Scientist: The target is endoribonuclease YbeY from the Parcubacteria group, and the binder is a 92-residue minibinder.

The target sequence, possibly one domain of the protein, is: MSITIDSTVRKAPPSLPYEMLKDEVLGKRYSLYINFVGEKRGRNINQESRGKSYVPNVLSFPLTESSGEIYITPAVAKREAKDWDHTYPEHVQYLFIHGLLHLKGYDHGDKMEALESKLMKKCSIKRTNPQRG

The starting binder is: MDDEEREFARLMEELKRLIEESSGEEAELAREIHEEAGRLVAEGTVEELNAFVEVAMEKAEEMPATNEELKRTMGKLLRVVKRKYAGIKAYQ

This is the structural model for those sequences.
């Protein structure tokens, strides 16, 4: 098993291609643990790991050379999605990709942004649009 | 005590109980992990902790699981050790 998804919040996470995206960025042999957490837990993890008091949208922990953890706070993702012109599922996918790229060793910058855009386009989420009719 | 320190203590206690109820190679690995995690968290360097976790996670993943709870608890313990005590950088 190369991916484990866990959630301590009541609502199920969006249905996304988590394993395909993880395999694309990190490879099939990388073991990834994805955690969806509430705001209190998210804030506590952010405080303990980074000394920050705000509720994070996503955090990545590189555990070993071939394993890592990603924490996502769905409540934050929901609140900020429209600021990014994303639906909620699209924003969760964006945050997940962002976390994967950090685990791969990228930092914020033009290269990371380009990869985020490429992966979002490659795995675009279909929006039900009556225009297609 | 913060949440991760409490979680470490809880998992150490739980792992000890599970080891006592188990036998064979799985229990031997779990006992080694329990002992080394306790020692290195108390006395070890960040480098020693990182090396320990990397080797221990690989061994735990490769071990055929005859006791799923034991394997799961070992994995959880190692992840807490890495996050809280091994000085890894979390990224946002």
């Amino acid at each position: 098993m190369s991916i484990t998804i866990d959630s301590t919040v009541r609502k199920a996470p969006p249905s996304l291609p988590y394993e395909m995206l993880k395999d694309e960025v990190l490879g099939k042999r990388y073991s990834l643990y994805i955690n969806f957490v509430g705001e209190k837990r998210g804030r506590n993890i952010n405080q303990e790991s980074r000394g920050k008091s705000y509720v994070p949208n996503v955090l990545s922990f590189p555990l070993t050379e071939s394993s890592g953890e990603i924490y996502i706070t769905p409540a934050v993702a929901k609140r900020e999605a429209k600021d990014w012109d994303h639906t909620y599922p699209e924003h969760v996918q964006y945050l997940f990709i962002h976390g994967l790229l950090h685990l791969k060793g990228y930092d914020h910058g033009d290269k990371m942004e380009a990869l985020e855009s490429k992966l979002m386009k490659k795995c675009s989420i279909k929006r039900t649009n009556p225009q297609r009719g | 005590m913060d949440d991760e320190e409490r979680e470490f203590a809880r998992l150490m206690e739980e792992l000890k109980r599970l080891i006592e109820e188990s036998s064979g190679e799985e229990a031997e690995l779990a006992r080694e992990i329990h002992e080394e995690a306790g020692r290195l968290v108390a006395e070890g360097t960040v480098e020693e902790l990182n090396a320990f976790v990397e080797v221990a996670m690989e061994k735990a993943e490769e071990m055929p699981a005859t006791n799923e709870e034991l394997k799961r608890t070992m994995g959880k313990l190692l992840r807490v050790v890495k996050r809280k005590y091994a000085g890894i950088k979390a990224y946002q």

Where does the binder sit?

Colleague: Its third and fourth helices lie against target strands carrying Tyr33, Phe61, Leu63 and Glu69. Its acidic N-terminus meets the target helix bearing Arg41, Asn44 and Glu48, while its C-terminal tail pairs with target Ser60 and reaches His102 and His108. Every structure and binding outcome here comes from computed predictions of the interface, not from measurement. Each variant is compared with the parent sequence, meaning the best design so far.

Scientist: Take p.Lys82Trp, in the fourth helix. The lysine rests against target Leu63 and hydrogen-bonds to its backbone. What happens?

Colleague: Predicted affinity decreases, so lysine stays. The variant cannot be placed reliably on the target, leaving its contacts unknown. The bulky indole may be too large for the space beside target Leu63.

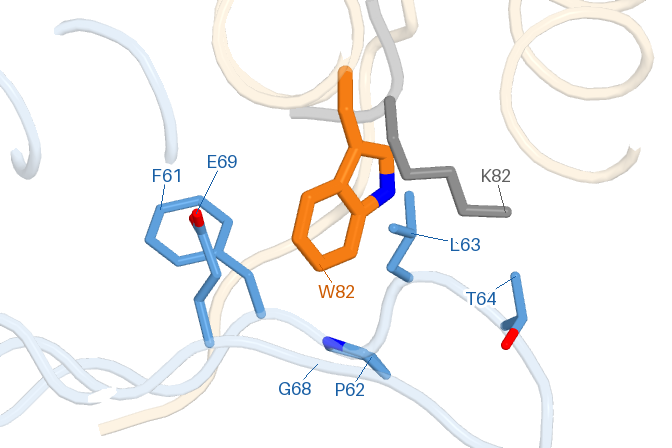
The edit p.Lys82Trp near target Phe61, Pro62 and Leu63, with the old side chain gray, the new one orange and target residues blue. Dashes in these pictures mark polar contacts in a single prediction; the description keeps to bonds found in a majority of the models.

Scientist: The binder's terminal Gln92 hydrogen-bonds to target Arg50 and Tyr54, lies against that tyrosine, and bonds through its backbone to His98, His102 and His108. What about p.Gln92Gly?

Colleague: It is a poorer predicted binder, with no dependable binding geometry, and is dropped. Glycine removes the side chain and adds flexibility, which could loosen the tail.

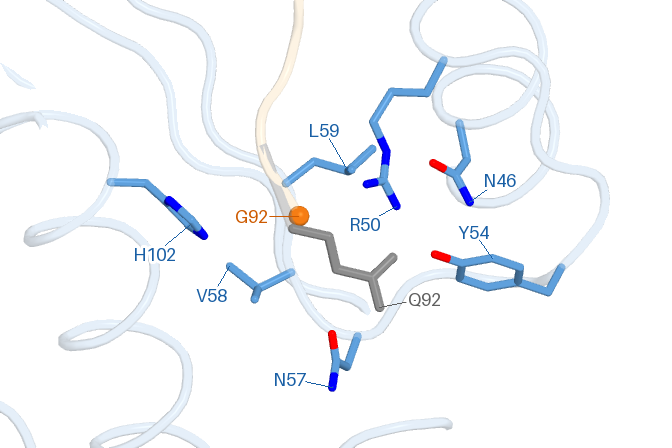
The edit p.Gln92Gly beside target Arg50, Tyr54 and His102.

Scientist: And p.Gln92Val, replacing that same hydrogen-bonding amide?

Colleague: Predicted affinity is about unchanged, so glutamine remains. The placement is uncertain here too. Valine's side chain cannot form hydrogen bonds, which suggests that glutamine's are not indispensable.

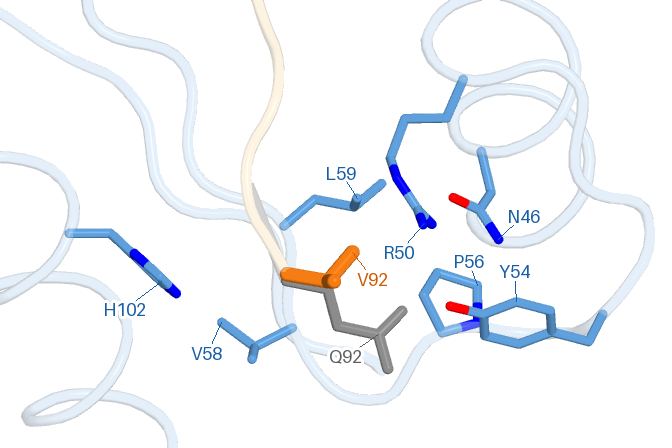
The edit p.Gln92Val with target Arg50, Tyr54 and Leu59.

Scientist: In the third helix, binder Glu54 leans on target Thr64. How does p.Glu54Met fare?

Colleague: It underperforms in silico and is set aside. No trustworthy model of the complex emerges, but this spot may prefer a polar side chain to a greasy one.

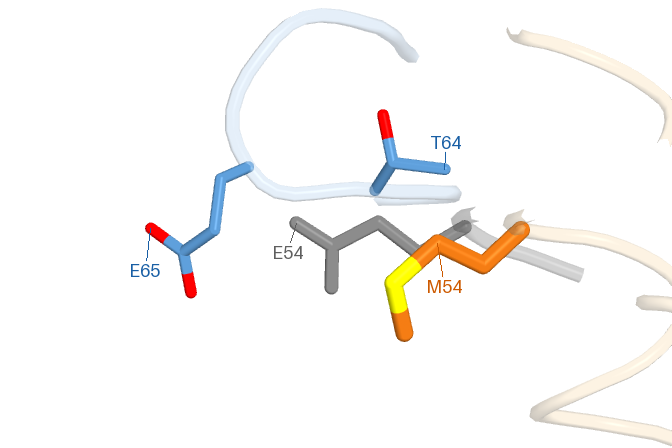
The edit p.Glu54Met beside target Thr64 and Glu65.

Scientist: Nearby, binder Met57 only grazes target Leu63, Thr64 and Ser67. What does p.Met57Tyr do?

Colleague: Predicted affinity falls, and methionine stays. The tyrosine's contacts are unresolved. A rigid ring might fit less easily here than a flexible chain.

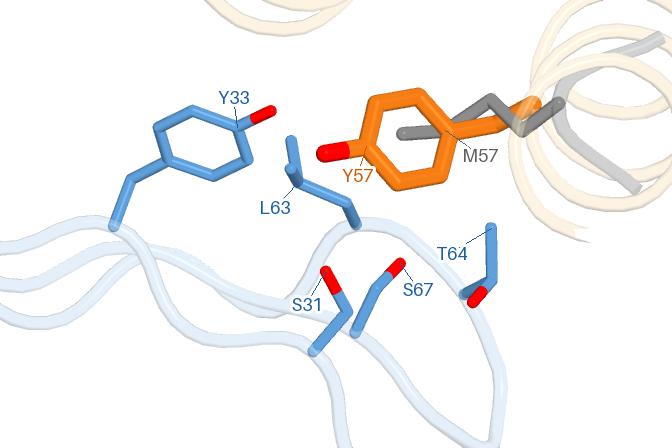
The edit p.Met57Tyr among target Tyr33, Leu63, Thr64 and Ser67.

Scientist: Binder Asp3 hydrogen-bonds to target Asn44 and, through its backbone, to Glu48, whose negative charge is close to its own. What about p.Asp3Glu?

Colleague: That edit is expected to reduce affinity and is not kept. The binding arrangement is unclear. Since the charge is preserved, the extra length may be responsible, perhaps by misplacing the carboxylate.

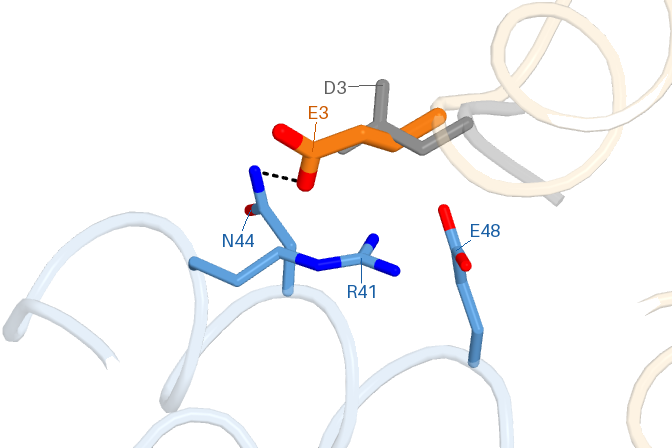
The edit p.Asp3Glu near target Arg41, Asn44 and Glu48.

Scientist: Back at the glutamine that bonds to target Arg50 and Tyr54, how does p.Gln92Phe compare?

Colleague: The variant is a poorer predicted binder, so the parent sequence stands. Its position on the target is uncertain. With valine tolerated, the ring's size or shape seems a likelier problem than its hydrophobicity.

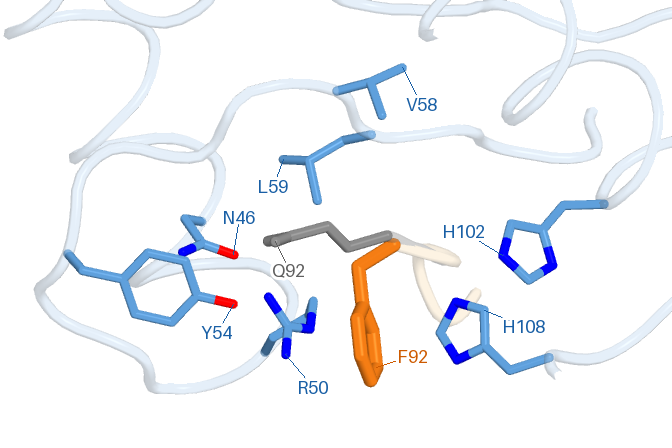
The edit p.Gln92Phe with target Arg50, Tyr54, His102 and His108.

Scientist: Binder Arg79, in the fourth helix, lies against target Tyr33, Leu63 and Glu69, forming a salt bridge with that glutamate. What follows from p.Arg79Glu?

Colleague: Predicted affinity decreases, and arginine is retained. There is no reliable structure to inspect, but reversing the charge would put an acid beside target Glu69, probably turning attraction into repulsion.

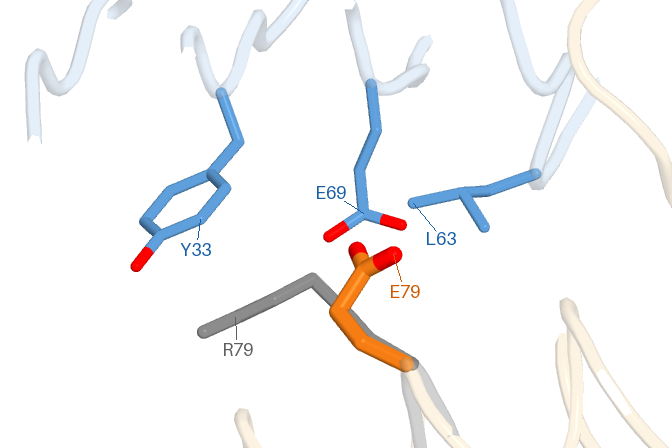
The p.Arg79Glu variant laid onto the earlier design's pose, with target Tyr33, Leu63 and Glu69.

Scientist: What if p.Gln92Ser puts a short hydroxyl side chain in place of the amide reaching target Arg50 and Tyr54?

Colleague: It underperforms in silico, with no settled placement, and glutamine stays. Serine and glycine may fill too little space and phenylalanine too much, with valine and glutamine in between, though no contacts confirm this.

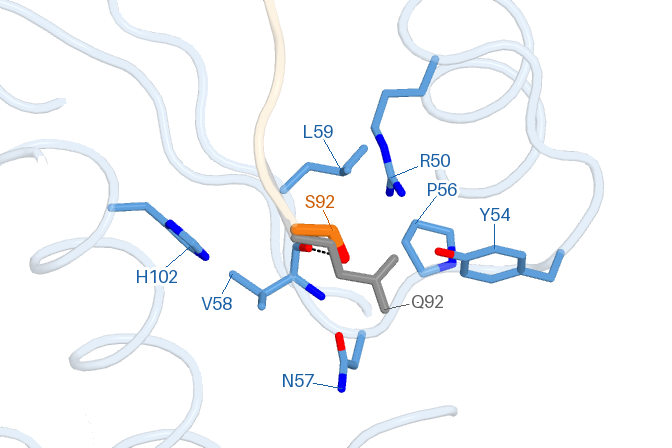
The edit p.Gln92Ser beside target Arg50, Tyr54 and Asn57.

Scientist: Binder Gly75, in the fourth helix, has no consistent contact with the target. What does p.Gly75Ile give?

Colleague: Predicted affinity increases, and this becomes the parent sequence. Isoleucine sits against target Tyr33. Elsewhere, binder Glu54 now touches target Glu65 and hydrogen-bonds to its backbone, and binder Met57 settles onto target Thr64. Covering the aromatic ring probably helps, and replacing glycine may also steady the helix.

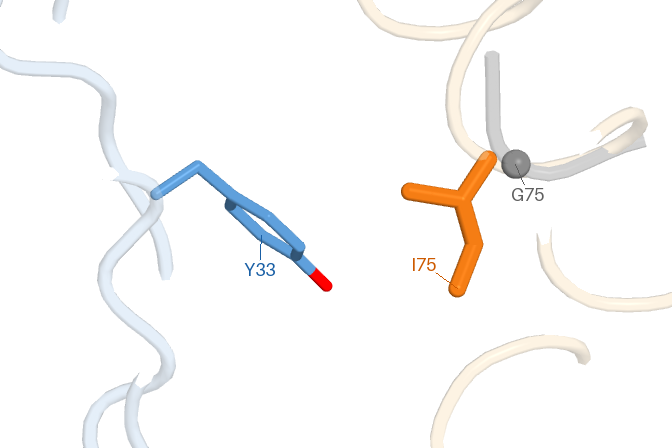
The edit p.Gly75Ile next to target Tyr33.

Scientist: Binder Glu58, in the third helix, also lacks a regular partner on the target. How about p.Glu58Lys?

Colleague: It outperforms the parent sequence in silico and is carried forward. Lysine finds no regular partner either, and binder Glu4 loses a backbone hydrogen bond to target Glu48, so the contacts do not explain the gain. Reducing the binder's negative charge is one possible reason.

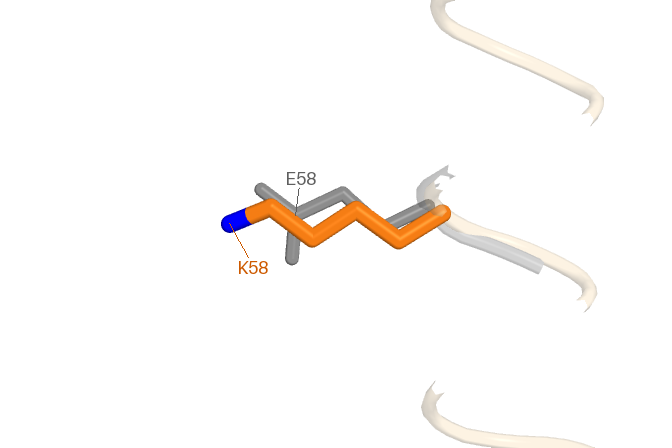
The edit p.Glu58Lys, with no target residue close enough to be drawn.

Scientist: With binder Ile75 resting on target Tyr33, what is the effect of p.Ile75Ala?

Colleague: Predicted affinity falls, so isoleucine stays. Alanine still touches the tyrosine, and binder Glu61 gains a hydrogen bond to target Ser31, but binder Met57 loses a contact with target Tyr33. Alanine suits helices well, so isoleucine's advantage probably lies in its larger nonpolar surface.

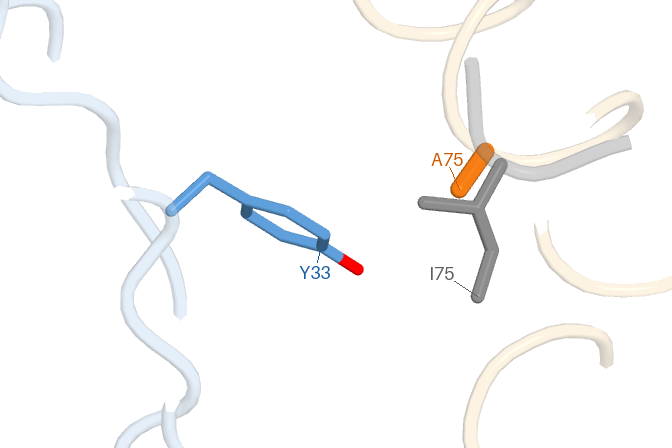
The edit p.Ile75Ala next to target Tyr33.

Scientist: In this parent sequence, binder Asp3 hydrogen-bonds to target Asn44. What happens with p.Asp3Asn?

Colleague: Predicted affinity holds about level, and aspartate remains. Asparagine bonds instead to target Glu48, through both side chain and backbone, while binder Glu4 loses its salt bridge to target Arg41. These changes may cancel. Alongside the glutamate variant, this hints that length matters more than charge here.

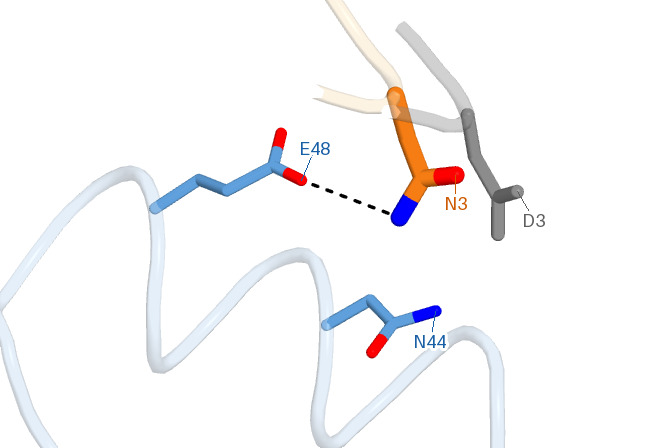
The edit p.Asp3Asn with target Asn44 and Glu48.

Scientist: Binder Lys82 still touches target Leu63 and bonds to its backbone. How does p.Lys82Ala fare?

Colleague: Predicted affinity rises sharply, making this the new parent sequence. Alanine gives up the hydrogen bond but keeps touching target Leu63, which binder Ile88 now also contacts. Binder Glu61 gains a bond to target Ser31, while binder Glu4 and Met57 lose their respective contacts with target Arg41 and Tyr33. A small side chain plausibly lets the surfaces close around the leucine, which also fits the tryptophan result.

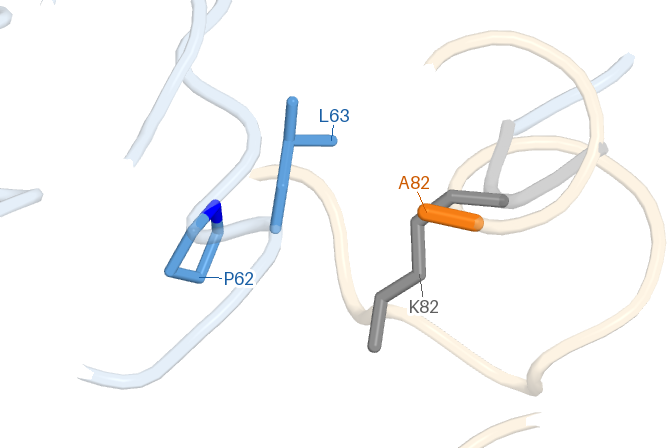
The edit p.Lys82Ala beside target Pro62 and Leu63.

Scientist: Binder Arg79 now forms salt bridges with target Asp6 and Glu69, bonds to Asn35, and lies against Tyr33, Leu63 and Glu69. What about p.Arg79Leu?

Colleague: It performs about equally in silico, so arginine stays. Leucine touches only target Tyr33 and Glu69. Binder Glu4 regains its bridge to target Arg41, while binder Met57 and Arg83 lose their respective packing against target Thr64 and Glu69. Nonpolar contact can apparently stand in for arginine's polar network, so glutamate's problem is probably more than the missing positive charge.

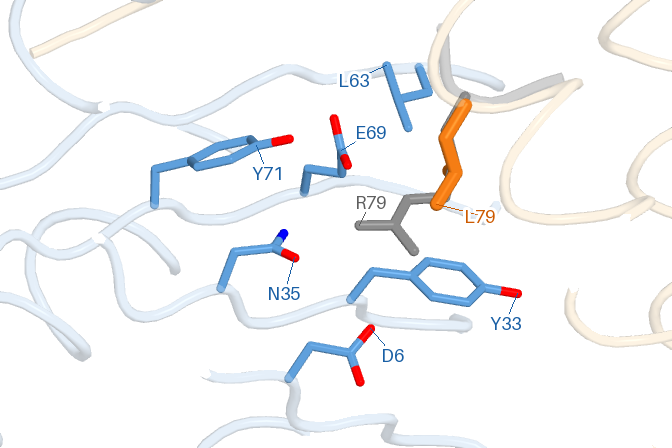
The edit p.Arg79Leu among target Asp6, Tyr33, Asn35 and Glu69.

Scientist: In the tail, binder Ala90 sits against target Arg50 and Phe61. What does p.Ala90Trp do?

Colleague: The variant is a far poorer predicted binder and is dropped. Tryptophan keeps both contacts and adds target Ile45, Ser49, Leu59 and Tyr71, while binder Met57 reaches target Leu63 and binder Ala82 reaches target Phe61. However, binder Asp2 loses contact with target Glu48, and binder Asp3 loses its bonds to target Asn44 and Glu48. The ring may wedge in at the N-terminus's expense, so more local contact need not improve the whole interface.

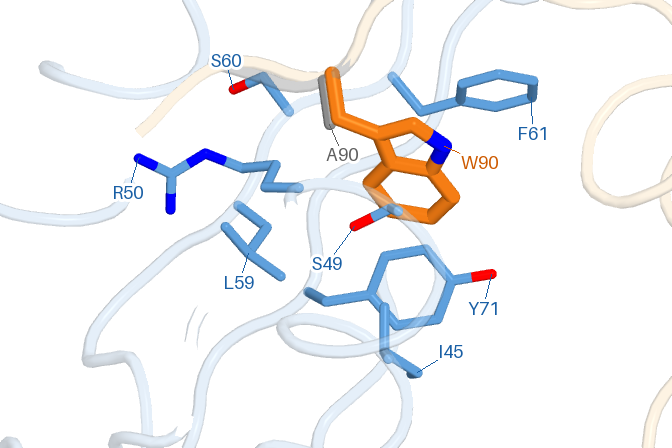
The edit p.Ala90Trp among target Ile45, Arg50, Leu59, Phe61 and Tyr71.

Scientist: Binder Glu4, in the first helix, touches target Glu48 and bonds to it through the backbone, bringing like charges together. How does p.Glu4Gln compare?

Colleague: The edit is expected to enhance affinity, and it joins the parent sequence. Glutamine keeps the backbone bond and adds a side-chain hydrogen bond to target Glu48. The likely benefit is that a similarly sized donor replaces a repelling acid.

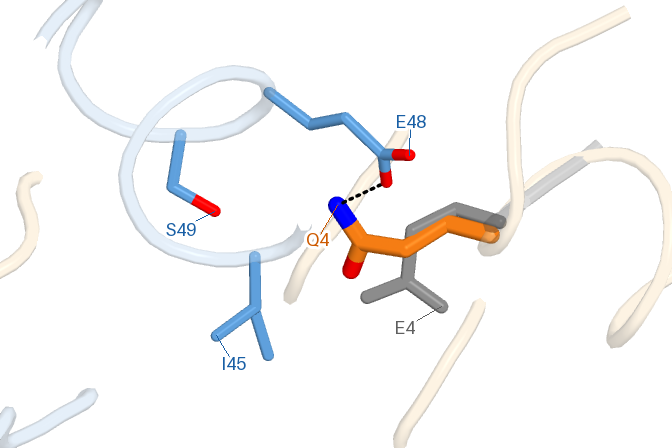
The edit p.Glu4Gln near target Ile45, Glu48 and Ser49.

Scientist: Binder Tyr91 pairs backbone to backbone with target Ser60 and rests on Pro62 and His102. What happens with p.Tyr91Phe?

Colleague: There is little change in predicted affinity, and tyrosine is retained. Phenylalanine preserves those contacts, and binder Gln92 gains one with target Leu59. The hydroxyl therefore seems to contribute little.

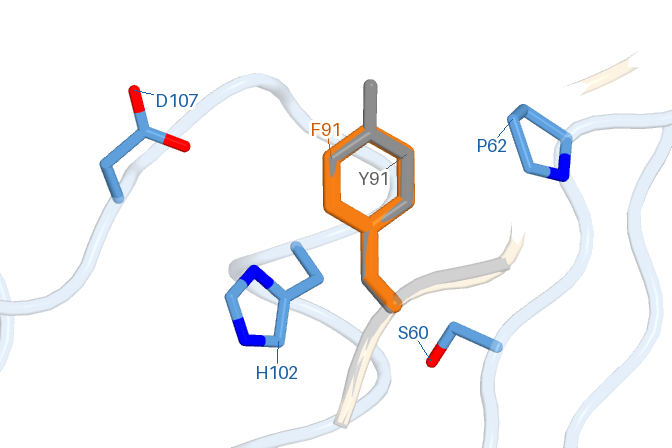
The edit p.Tyr91Phe beside target Ser60, Pro62 and His102.

Scientist: Binder Glu54 touches target Thr64 and Glu65, bonding to the latter's backbone despite their like charges. What about p.Glu54Asp?

Colleague: It is a comparable predicted binder, so glutamate stays. The shorter aspartate merely brushes target Thor64. Reduced repulsion may offset the lost contacts, or those contacts may matter little. Given the methionine result, polarity seems more important than reach.

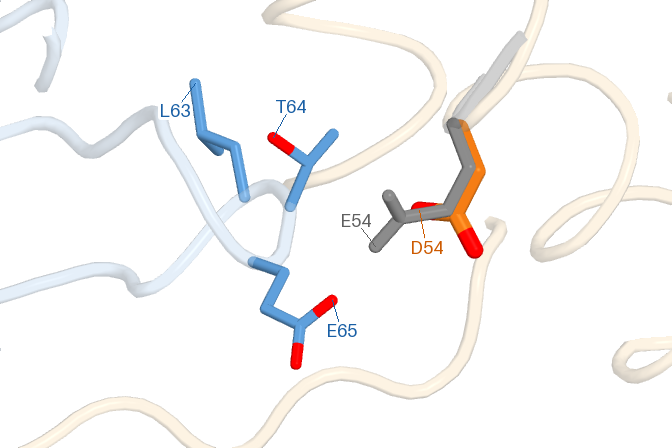
The edit p.Glu54Asp near target Leu63, Thr64 and Glu65.

Scientist: Which design ranks highest overall?

Colleague: The one carrying p.Glu4Gln + p.Glu58Lys + p.Gly75Ile + p.Lys82Ala. It is a far better predicted binder than the starting design, and its interface is modelled with confidence.

Its sequence is: MDDQEREFARLMEELKRLIEESSGEEAELAREIHEEAGRLVAEGTVEELNAFVEVAMKKAEEMPATNEELKRTMIKLLRVVARKYAGIKAYQ

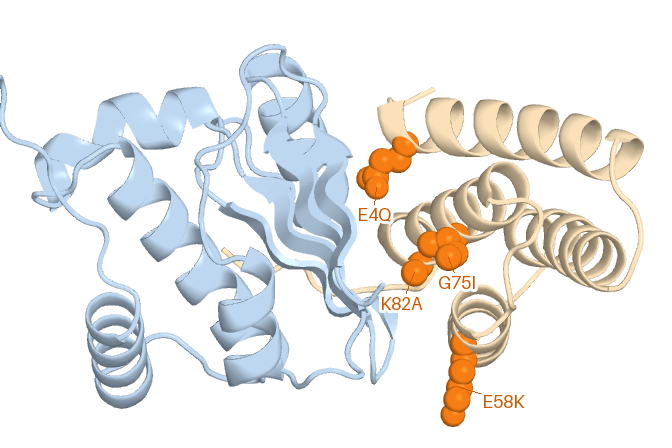
The whole final complex, with the target pale blue, the binder pale orange and the side chains that differ from the start as orange spheres.

Scientist: So what does this target want from a binder?

Colleague: Along the fourth helix, the predictions favor a substantial hydrophobic side chain at binder position 75, against target Tyr33, and a small one at 82, against target Leu63. Binder position 79 accepts arginine or leucine. Binder Arg83 bridges to target Glu69 and binder Ile88 covers target Phe61, Pro62 and Leu63, though neither position is varied here.

In the binder's tail, they favor alanine at 90, either tyrosine or phenylalanine at 91 with its backbone paired to target Ser60, and a medium-sized residue such as glutamine or valine at 92. Elsewhere on the binder, they favor a short polar residue at 3, a neutral hydrogen-bond donor at 4 facing target Glu48, either acid at 54, and lysine over glutamate at 58.

They disfavor large aromatic replacements at binder positions 57, 82, 92 and especially 90, along with glutamate at 3 or 79, methionine at 54, and very small residues at 75 or 92.